A lone tyrosine, on a strand near the C-terminus, is the most distinctive residue of this site. The target is a galectin from placental mammals, possibly a single domain of a larger protein, and the binder is an 82-residue minibinder. All structures here are computed, and every verdict on binding comes from evaluating those models rather than from measurement.

Target sequence: VEATQPIQVGMSIYIQGVASEHMKRFFVNFEVGHGQGADVAFHFNPRFDGWDKVVLNSKQNGSWGNEERKMSMPFRKGAAFELVFMVLTEHFKVYANGQHLFDFSHRFSAFQRVDLVEIHGDVTLSYVQI

Starting binder: MSVSYLALELEDGRRYYIRRSASGRLEVYDSRGRLVSSRDLDPDLASEAIEEIRRNRPDVEIRVIAVVTERAFEALLRRARQ

In silico complex, binder last:
């Protein structure tokens, strides 16, 4: 397998895992610059510690942008999941468990320079593919 | 396609940097960027690395960072070696 390029239009990021029985939050970050202060082209953040929601945002020059909040919650505590992010010209297209959730419009051109995909939180991963 | 470059951070602060060499071997580097393991592995890189850590540290939460480019992976190793 040869993963020698930043994320490009037409690529998909495929994640499989299990949500913790005690899940509060997890996130997936598409990051540029691989270090402290890295920009986040797309922050995908399911939350159960309040109203169930999925929070979407971006971070540029250390500052978070405007949150987009989605009330659809495809994840269940203790359950296995599949999560797919498709990188398209105008947006990231997101699927969970085979179902289209939403699209997140690109906020800045740096999305094509994404070189890290970070997954963190109350999940256990079994498979990641770019 | 599996990932070719991976960074893992354990909840106790330890970090591993993992890549598949041109020969197909799995190379594991420690928190200081030193090569500490090299194995022949056929399965998906992320799955194999996670399983190996879980065999040795089954109670530790693992943060998974899929590194997309060799340039980004090498930058992480250089920072670890400082």
């Amino acid at each position: 397998v040869e993963a020698t390029q930043p994320i490009q239009v037409g690529m998909s990021i495929y994640i499989q895992g299990v949500a913790s029985e005690h899940m509060k939050r997890f996130f997936v970050n598409f990051e540029v610059g691989h270090g402290q202060g890295a920009d986040v082209a797309f922050h995908f953040n399911p939350r159960f510690d309040g109203w169930d929601k999925v929070v979407l945002n971006s971070k540029q020059n250390g500052s978070w942008g405007n949150e987009e909040r989605k009330m659809s919650m495809p994840f269940r505590k203790g359950a296995a999941f599949e999560l797919v992010f498709m990188v398209l010209t105008e947006h990231f297209k997101v699927y969970a468990n085979g179902q289209h959730l939403f699209d997140f419009s690109h906020r800045f051109s740096a999305f094509q320079r994404v070189d890290l995909v970070e997954i963190h939180g109350d999940v256990t991963l079994s498979y990641v593919q770019i | 396609m599996s990932v070719s470059y991976l960074a893992l951070e354990l909840e106790d602060g330890r970090r591993y940097y993992i890549r598949r060499s041109a020969s197909g071997r799995l190379e594991v580097y420690d928190s200081r960027g030193r090569l500490v393991s090299s194995r022949d592995l056929d399965p998906d890189l992320a799955s194999e690395a996670i399983e190996e850590i879980r065999r040795n540290r089954p109670d530790v939460e693992i943060r998974v960072i899929a590194v997309v480019t060799e340039r980004a992976f090498e930058a992480l190793l250089r920072r670890a070696r400082q």

That tyrosine is target Tyr127. In the starting model, binder strand 5 runs alongside the target strand spanning Asp115 to His120, with backbone hydrogen bonds from binder Val64, Ala66 and Val68 to target Ile119, Val117 and Asp115, respectively. Binder helix 1 lies near target Thr124 to Val128, and helix 2 near target His34. Each variant is compared with the parent sequence, meaning the best design up to that point.

## Variant 1: E61D and L76D

If the binder is given E61D and L76D, it will likely bind the target far worse. Binder Glu61 is a loop residue close to target Asp122, and aspartate keeps that like-charge pairing. Binder Leu76, in helix 2, only grazes target His34 and Leu116, but a charged replacement with low helix propensity could unsettle the helix. The variant has no reliable docked model, and the blame cannot be divided between its substitutions.

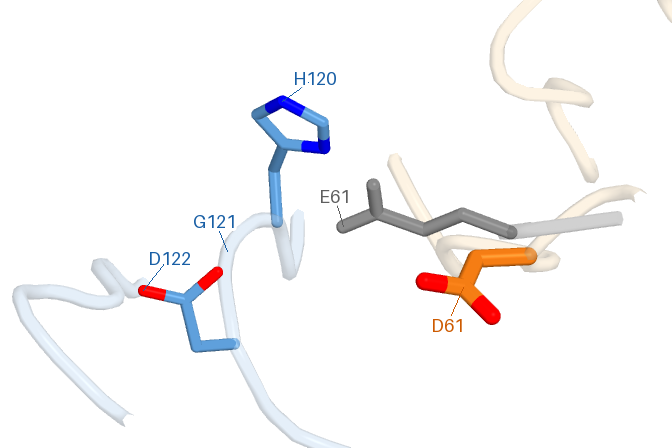
E61D, overlaid on the parent's pose near target His120, Gly121 and Asp122, with the old side chain gray, the new one orange and target residues blue, as in all close-ups. Each close-up shows one of several predicted models, with close polar atoms joined by dashes; a bond that most other predictions lack is treated as absent in the text.

## Variant 2: V68N

Carrying V68N, the binder is predicted to bind much worse than the parent sequence. Besides its backbone bond, binder Val68 rests against target Pro6, Ile7 and Asp115. Asparagine is polar and less suited to a strand, so it plausibly weakens both the nonpolar contact and the pairing. The prediction no longer settles on a binding position.

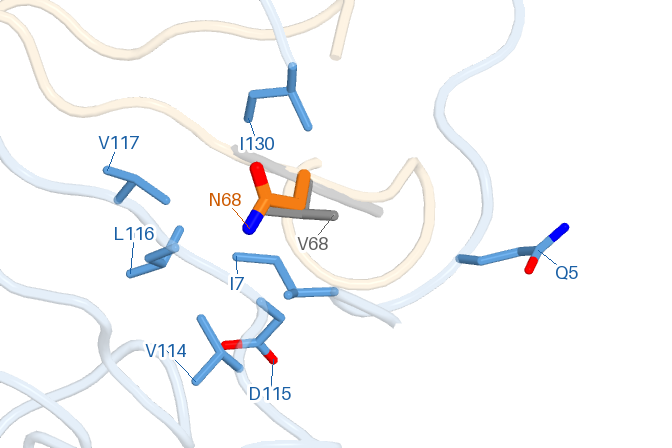
V68N, overlaid on the parent's pose, with target Gln5, Ile7, Val114 to Val117 and Ile130.

## Variant 3: I50V

Variant I50V, modelled against the target, shows a large loss in affinity. Binder Ile50, in helix 1, makes only marginal contact with target Leu125, and valine is just one methylene smaller, yet no dependable complex emerges. The contacts do not explain so large an effect.

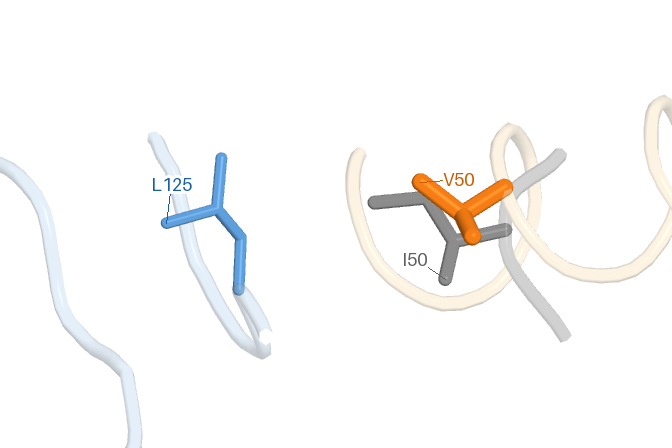
I50V beside target Leu125.

## Variant 4: E70L

Judged against the parent sequence, the E70L variant's predicted hold is neither firmer nor looser. Binder Glu70, in helix 2, just brushes target Ala3, and leucine makes fuller contact with it. An alanine near the end of the chain offers little surface to bury, which may be why nothing is gained. Glu70 stays.

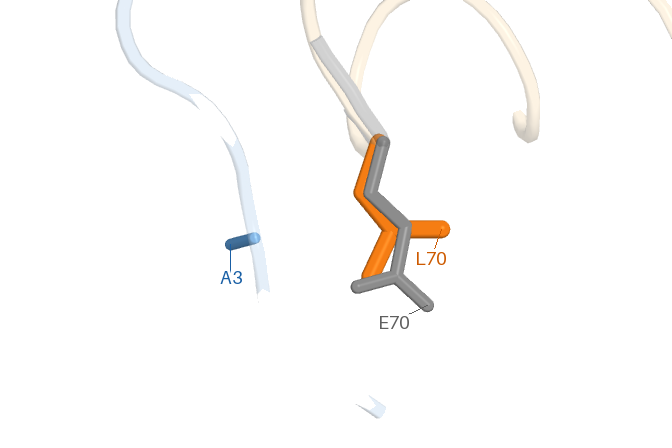
E70L beside target Ala3.

## Variant 5: R63Y

In the event of R63Y, affinity for the target will probably fall sharply. Binder Arg63, on strand 5, lies against target Glu118 and His120, forming a salt bridge with the first and a hydrogen bond with the second. Tyrosine has neither the charge nor the flexibility, and the variant cannot be placed with confidence. Those polar contacts probably support the starting arrangement.

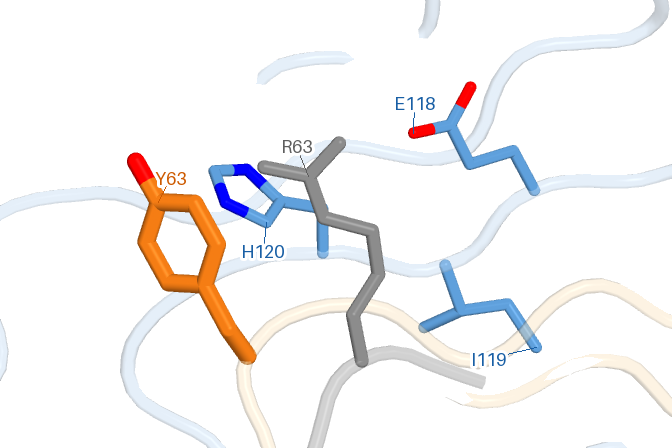
R63Y with target Glu118, Ile119 and His120.

## Variant 6: D44Q and V64T

Given D44Q and V64T, the binder is expected to bind far worse. Binder Asp44 touches target Tyr127 from a loop, while binder Val64 pairs with target Ile119 and leans on Leu125. Threonine keeps valine's shape but brings a hydroxyl to that nonpolar contact. This is a plausible cost, although D44Q could also be responsible, and there is no trustworthy pose to inspect.

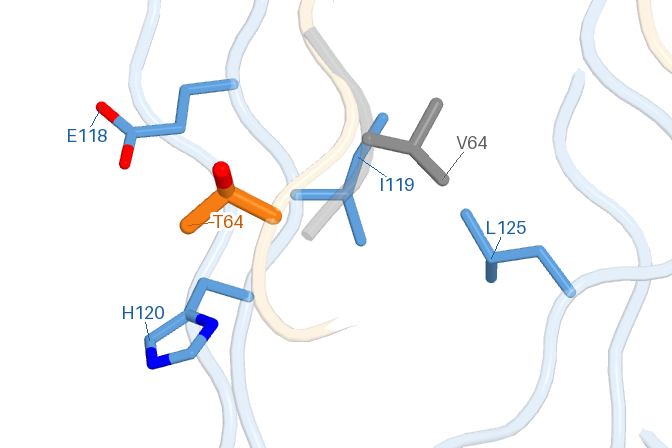
V64T, overlaid on the parent's pose, with target Glu118, Ile119, His120 and Leu125.

## Variant 7: R63Q, V64F and A75M

With R63Q, V64F and A75M, the binder is predicted to bind much worse than the parent sequence. Glutamine cannot keep the salt bridge to target Glu118, phenylalanine adds bulk by target Leu125, and methionine enlarges the helix 2 residue that touches target His34. Any of these might account for the failure to dock convincingly.

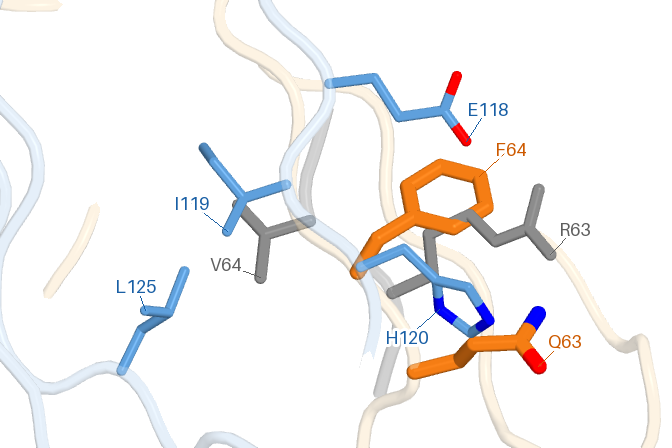
R63Q and V64F, overlaid on the parent's pose, with target Glu118, Ile119, His120 and Leu125.

## Variant 8: V64M

Variant V64M comes out with a large loss in computed affinity and no well-defined pose. This isolates binder position 64, and methionine shows that staying nonpolar is not enough. Together with the threonine and phenylalanine variants, it suggests that the starting arrangement needs something compact, nonpolar and strand-favoring against target Leu125.

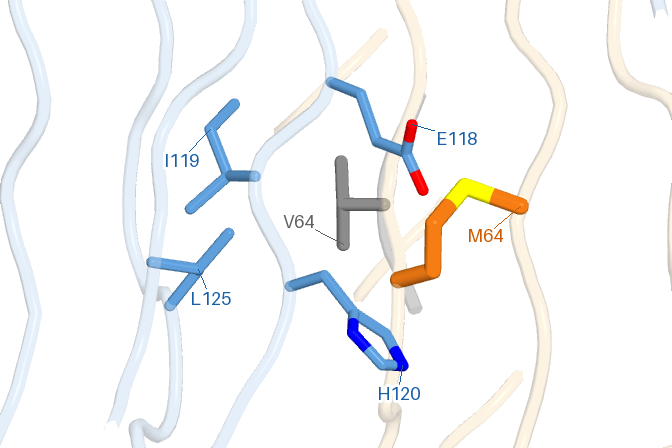
V64M with target Glu118, Ile119, His120 and Leu125.

## Variant 9: R54Q and A66S

Next to the parent sequence, the variant with R54Q and A66S has a far looser predicted hold. Binder Arg54 reaches from helix 1 to target Thr124, and binder Ala66 pairs with target Val117. Serine could make the same backbone bond, so a lost arginine contact or an awkward hydroxyl is a likelier cause. With docking uncertain and both changed together, neither can be singled out. The starting design remains the parent.

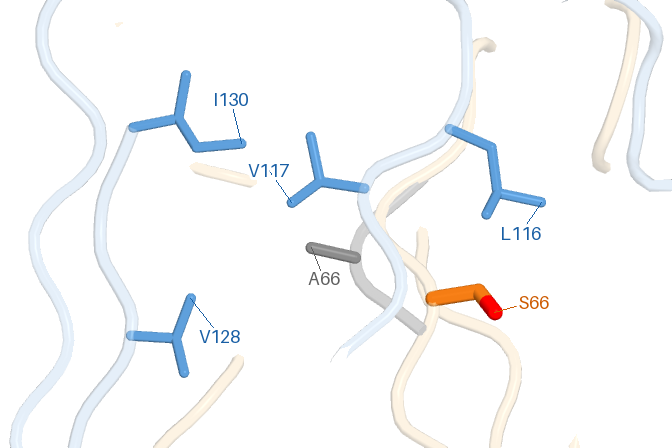
A66S with target Leu116, Val117, Val128 and Ile130.

## Variant 10: A46L

With A46L, affinity for the target will probably increase. Binder Ala46, in helix 1, hardly reaches target Val128, whereas leucine sits against both Val128 and Tyr127. The longer side chain appears to fill vacant space and cover nonpolar surface. A46L is carried forward into the new parent sequence.

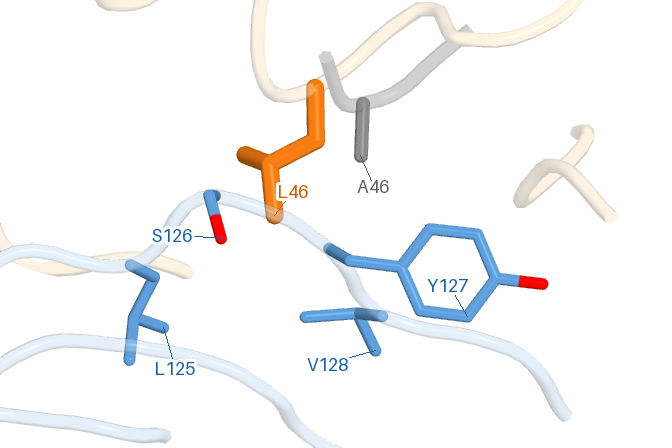
A46L with target Leu125, Ser126, Tyr127 and Val128.

## Variant 11: E70T

If the binder is given E70T, it will likely bind far worse. In this parent, binder Glu70 makes a backbone hydrogen bond with target Ala3, while the variant yields no credible pose. Leucine was tolerated earlier, so the lost charge is an unlikely explanation. Threonine is beta-branched and less comfortable in a helix than either, and may distort the start of helix 2.

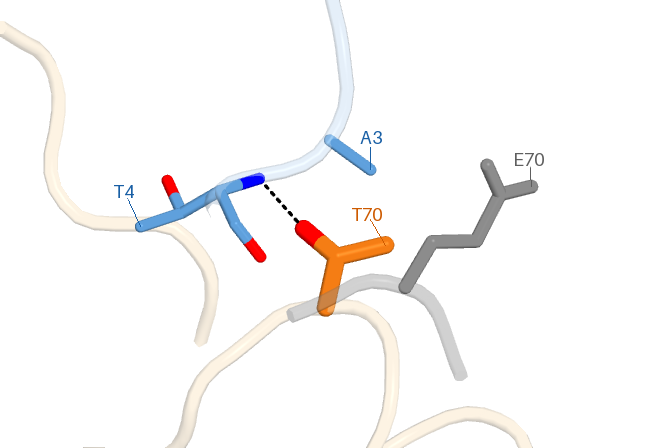
E70T with target Ala3 and Thr4.

## Variant 12: R63T, V67F and V68M

Carrying R63T, V67F and V68M, the binder is predicted to bind better than the parent sequence, and its pose shifts. Binder Val67 previously touched target Leu116. Phe67 instead nestles among target Ile13, Val117, Ile119, Val128 and Ile130, and its backbone pairs with Val117. Binder Met68 now lies on target Leu116, leaving behind valine's contacts with Pro6, Ile7 and Asp115. Binder Thr63 gives up the salt bridge to target Glu118 but makes a backbone bond with Gly121.

In effect, strand 5 slips by one residue, which swaps the side chains facing the hydrophobic patch. Binder Val64 leaves target Ile119 and Leu125 for Glu118, binder Met1 and Val3 engage target Ile130, and binder Glu61 moves clear of target Asp122. Burying the ring is an attractive explanation, but this variant cannot assign credit. It does show that Arg63 and Val68 are replaceable in a different arrangement. All three substitutions are kept.

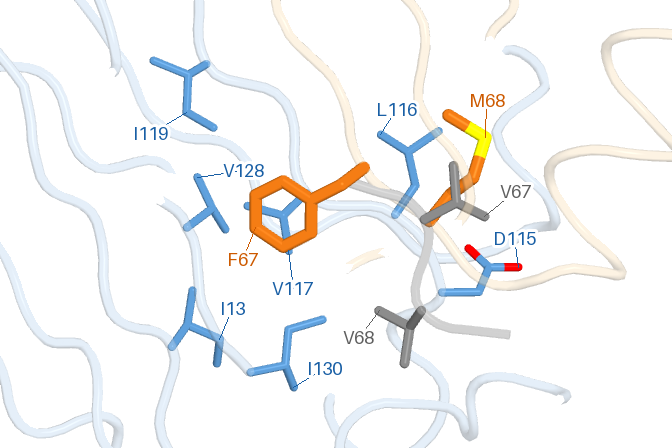
V67F and V68M with target Ile13, Asp115, Leu116, Val117, Ile119, Val128 and Ile130.

## Variant 13: F67I

Variant F67I, modelled against the target, shows a loss in affinity. Binder Ile67 keeps the backbone bond and still touches target Val117 and Ile130, but no longer reaches Ile13, Ile119 or Val128. Binder Met1 also replaces Val3 against target Ile130. Since isoleucine is both hydrophobic and a good strand former, the ring's size and shape seem to be what matters. Phe67 is retained.

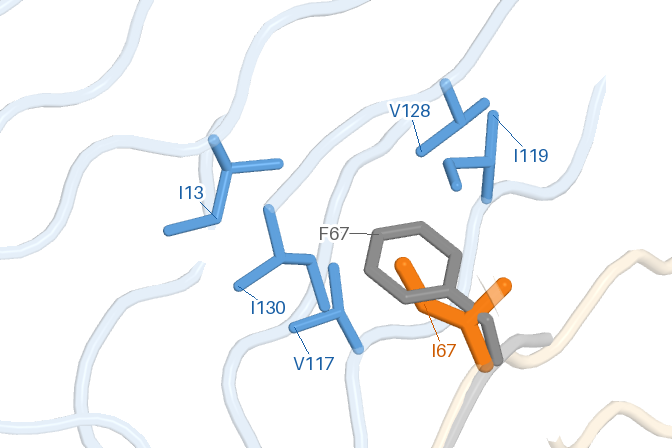
F67I with target Ile13, Val117, Ile119, Val128 and Ile130.

## Variant 14: A66R

Compared with the parent sequence, the A66R variant's modelled hold is about the same. Since the shift, binder Ala66 faces target Leu116 and Glu118. Arginine keeps those contacts and adds a salt bridge to Glu118, while binder Val3 and Ala72 lose touch with target Ile130 and Asp115, respectively. Surface salt bridges often yield little once desolvation is paid for, and the lost contacts may offset the rest. Ala66 stays.

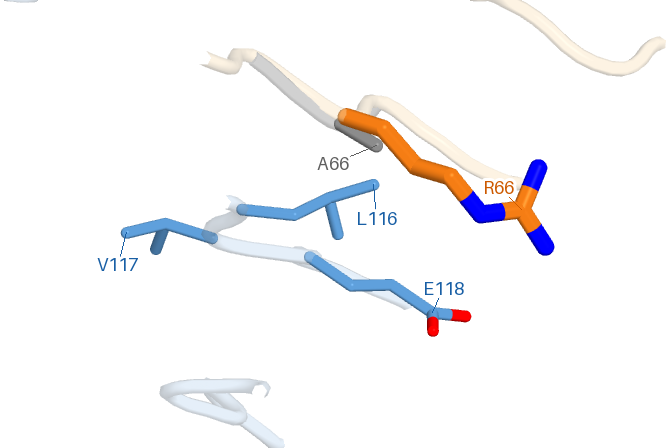
A66R with target Leu116, Val117 and Glu118.

## Variant 15: L26M

In the event of L26M, affinity will probably increase. Binder position 26, on strand 3, has no consistent contact with the target as either leucine or methionine. Elsewhere, binder Arg79 gains a hydrogen bond to the backbone of target His34. A small repacking within the binder might reposition helix 2, but the contacts do not establish that. L26M joins the parent sequence.

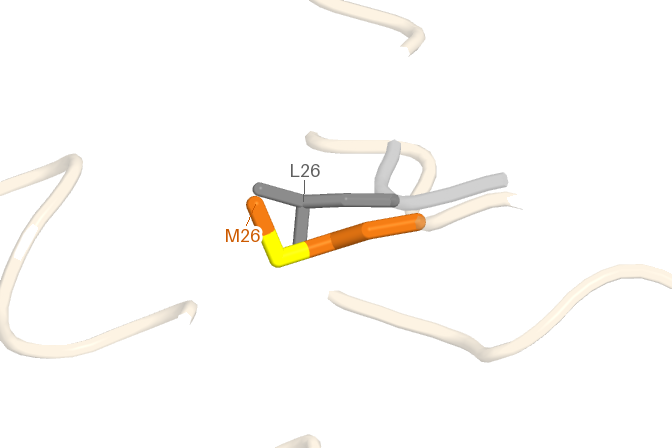
L26M, with no target residue close enough to be drawn.

## Variant 16: L46F and I65V

Given L46F and I65V, the binder will likely bind the target better. Binder Phe46 keeps leucine's contacts with target Tyr127 and Val128 and extends them to Leu125 and Ser126. Binder Val65, like the isoleucine before it, pairs with target Ile119 and touches Leu125. Binder Ala75 loses contact with target His34. The ring's wider coverage fits the earlier result with A46L, although the smaller valine may contribute, perhaps by making room. Both substitutions are kept.

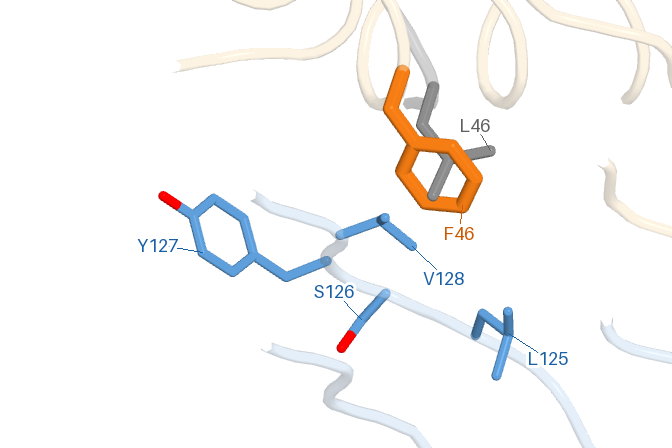
L46F with target Leu125, Ser126, Tyr127 and Val128.

## What the target wants

Variant 16 is the best design overall, with a confidently modelled interface and far better predicted binding than the start. Its net substitutions are L26M, A46F, R63T, I65V, V67F and V68M.

Final binder: MSVSYLALELEDGRRYYIRRSASGRMEVYDSRGRLVSSRDLDPDLFSEAIEEIRRNRPDVEITVVAFMTERAFEALLRRARQ

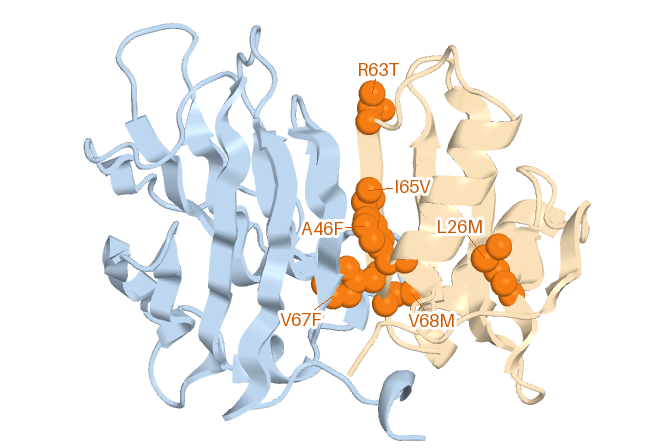
The final complex, with the target pale blue, the binder pale orange and side chains that differ from the start as orange spheres.

The predictions favor a binder that pairs a strand with the target and covers the hydrophobic surface alongside it. Binder Thr63, Val65, Phe67 and Thr69 make backbone bonds to target Gly121, Ile119, Val117 and Asp115, respectively. Position 67 does best with a large aromatic side chain reaching target Ile13, Ile119 and Val128. Position 46 favors a bulky nonpolar one over target Leu125 to Val128, and the strand residue facing Leu125, now position 65, is best kept nonpolar and beta-branched. Binder Met1 and Val3 at target Ile130, and helix 2 at target His34 and Gln36, complete the edges.

The models argue against shrinking Phe67 or putting threonine at binder position 70. In the starting arrangement they also disfavor asparagine at 68, tyrosine at 63, methionine at 64 and valine at 50, though those limits may not survive the shift in pairing. Extra contact with target Ala3 or an added salt bridge to target Glu118 brings no predicted benefit, so the more promising choice is to preserve the strand pairing and fill the nonpolar surface beside it.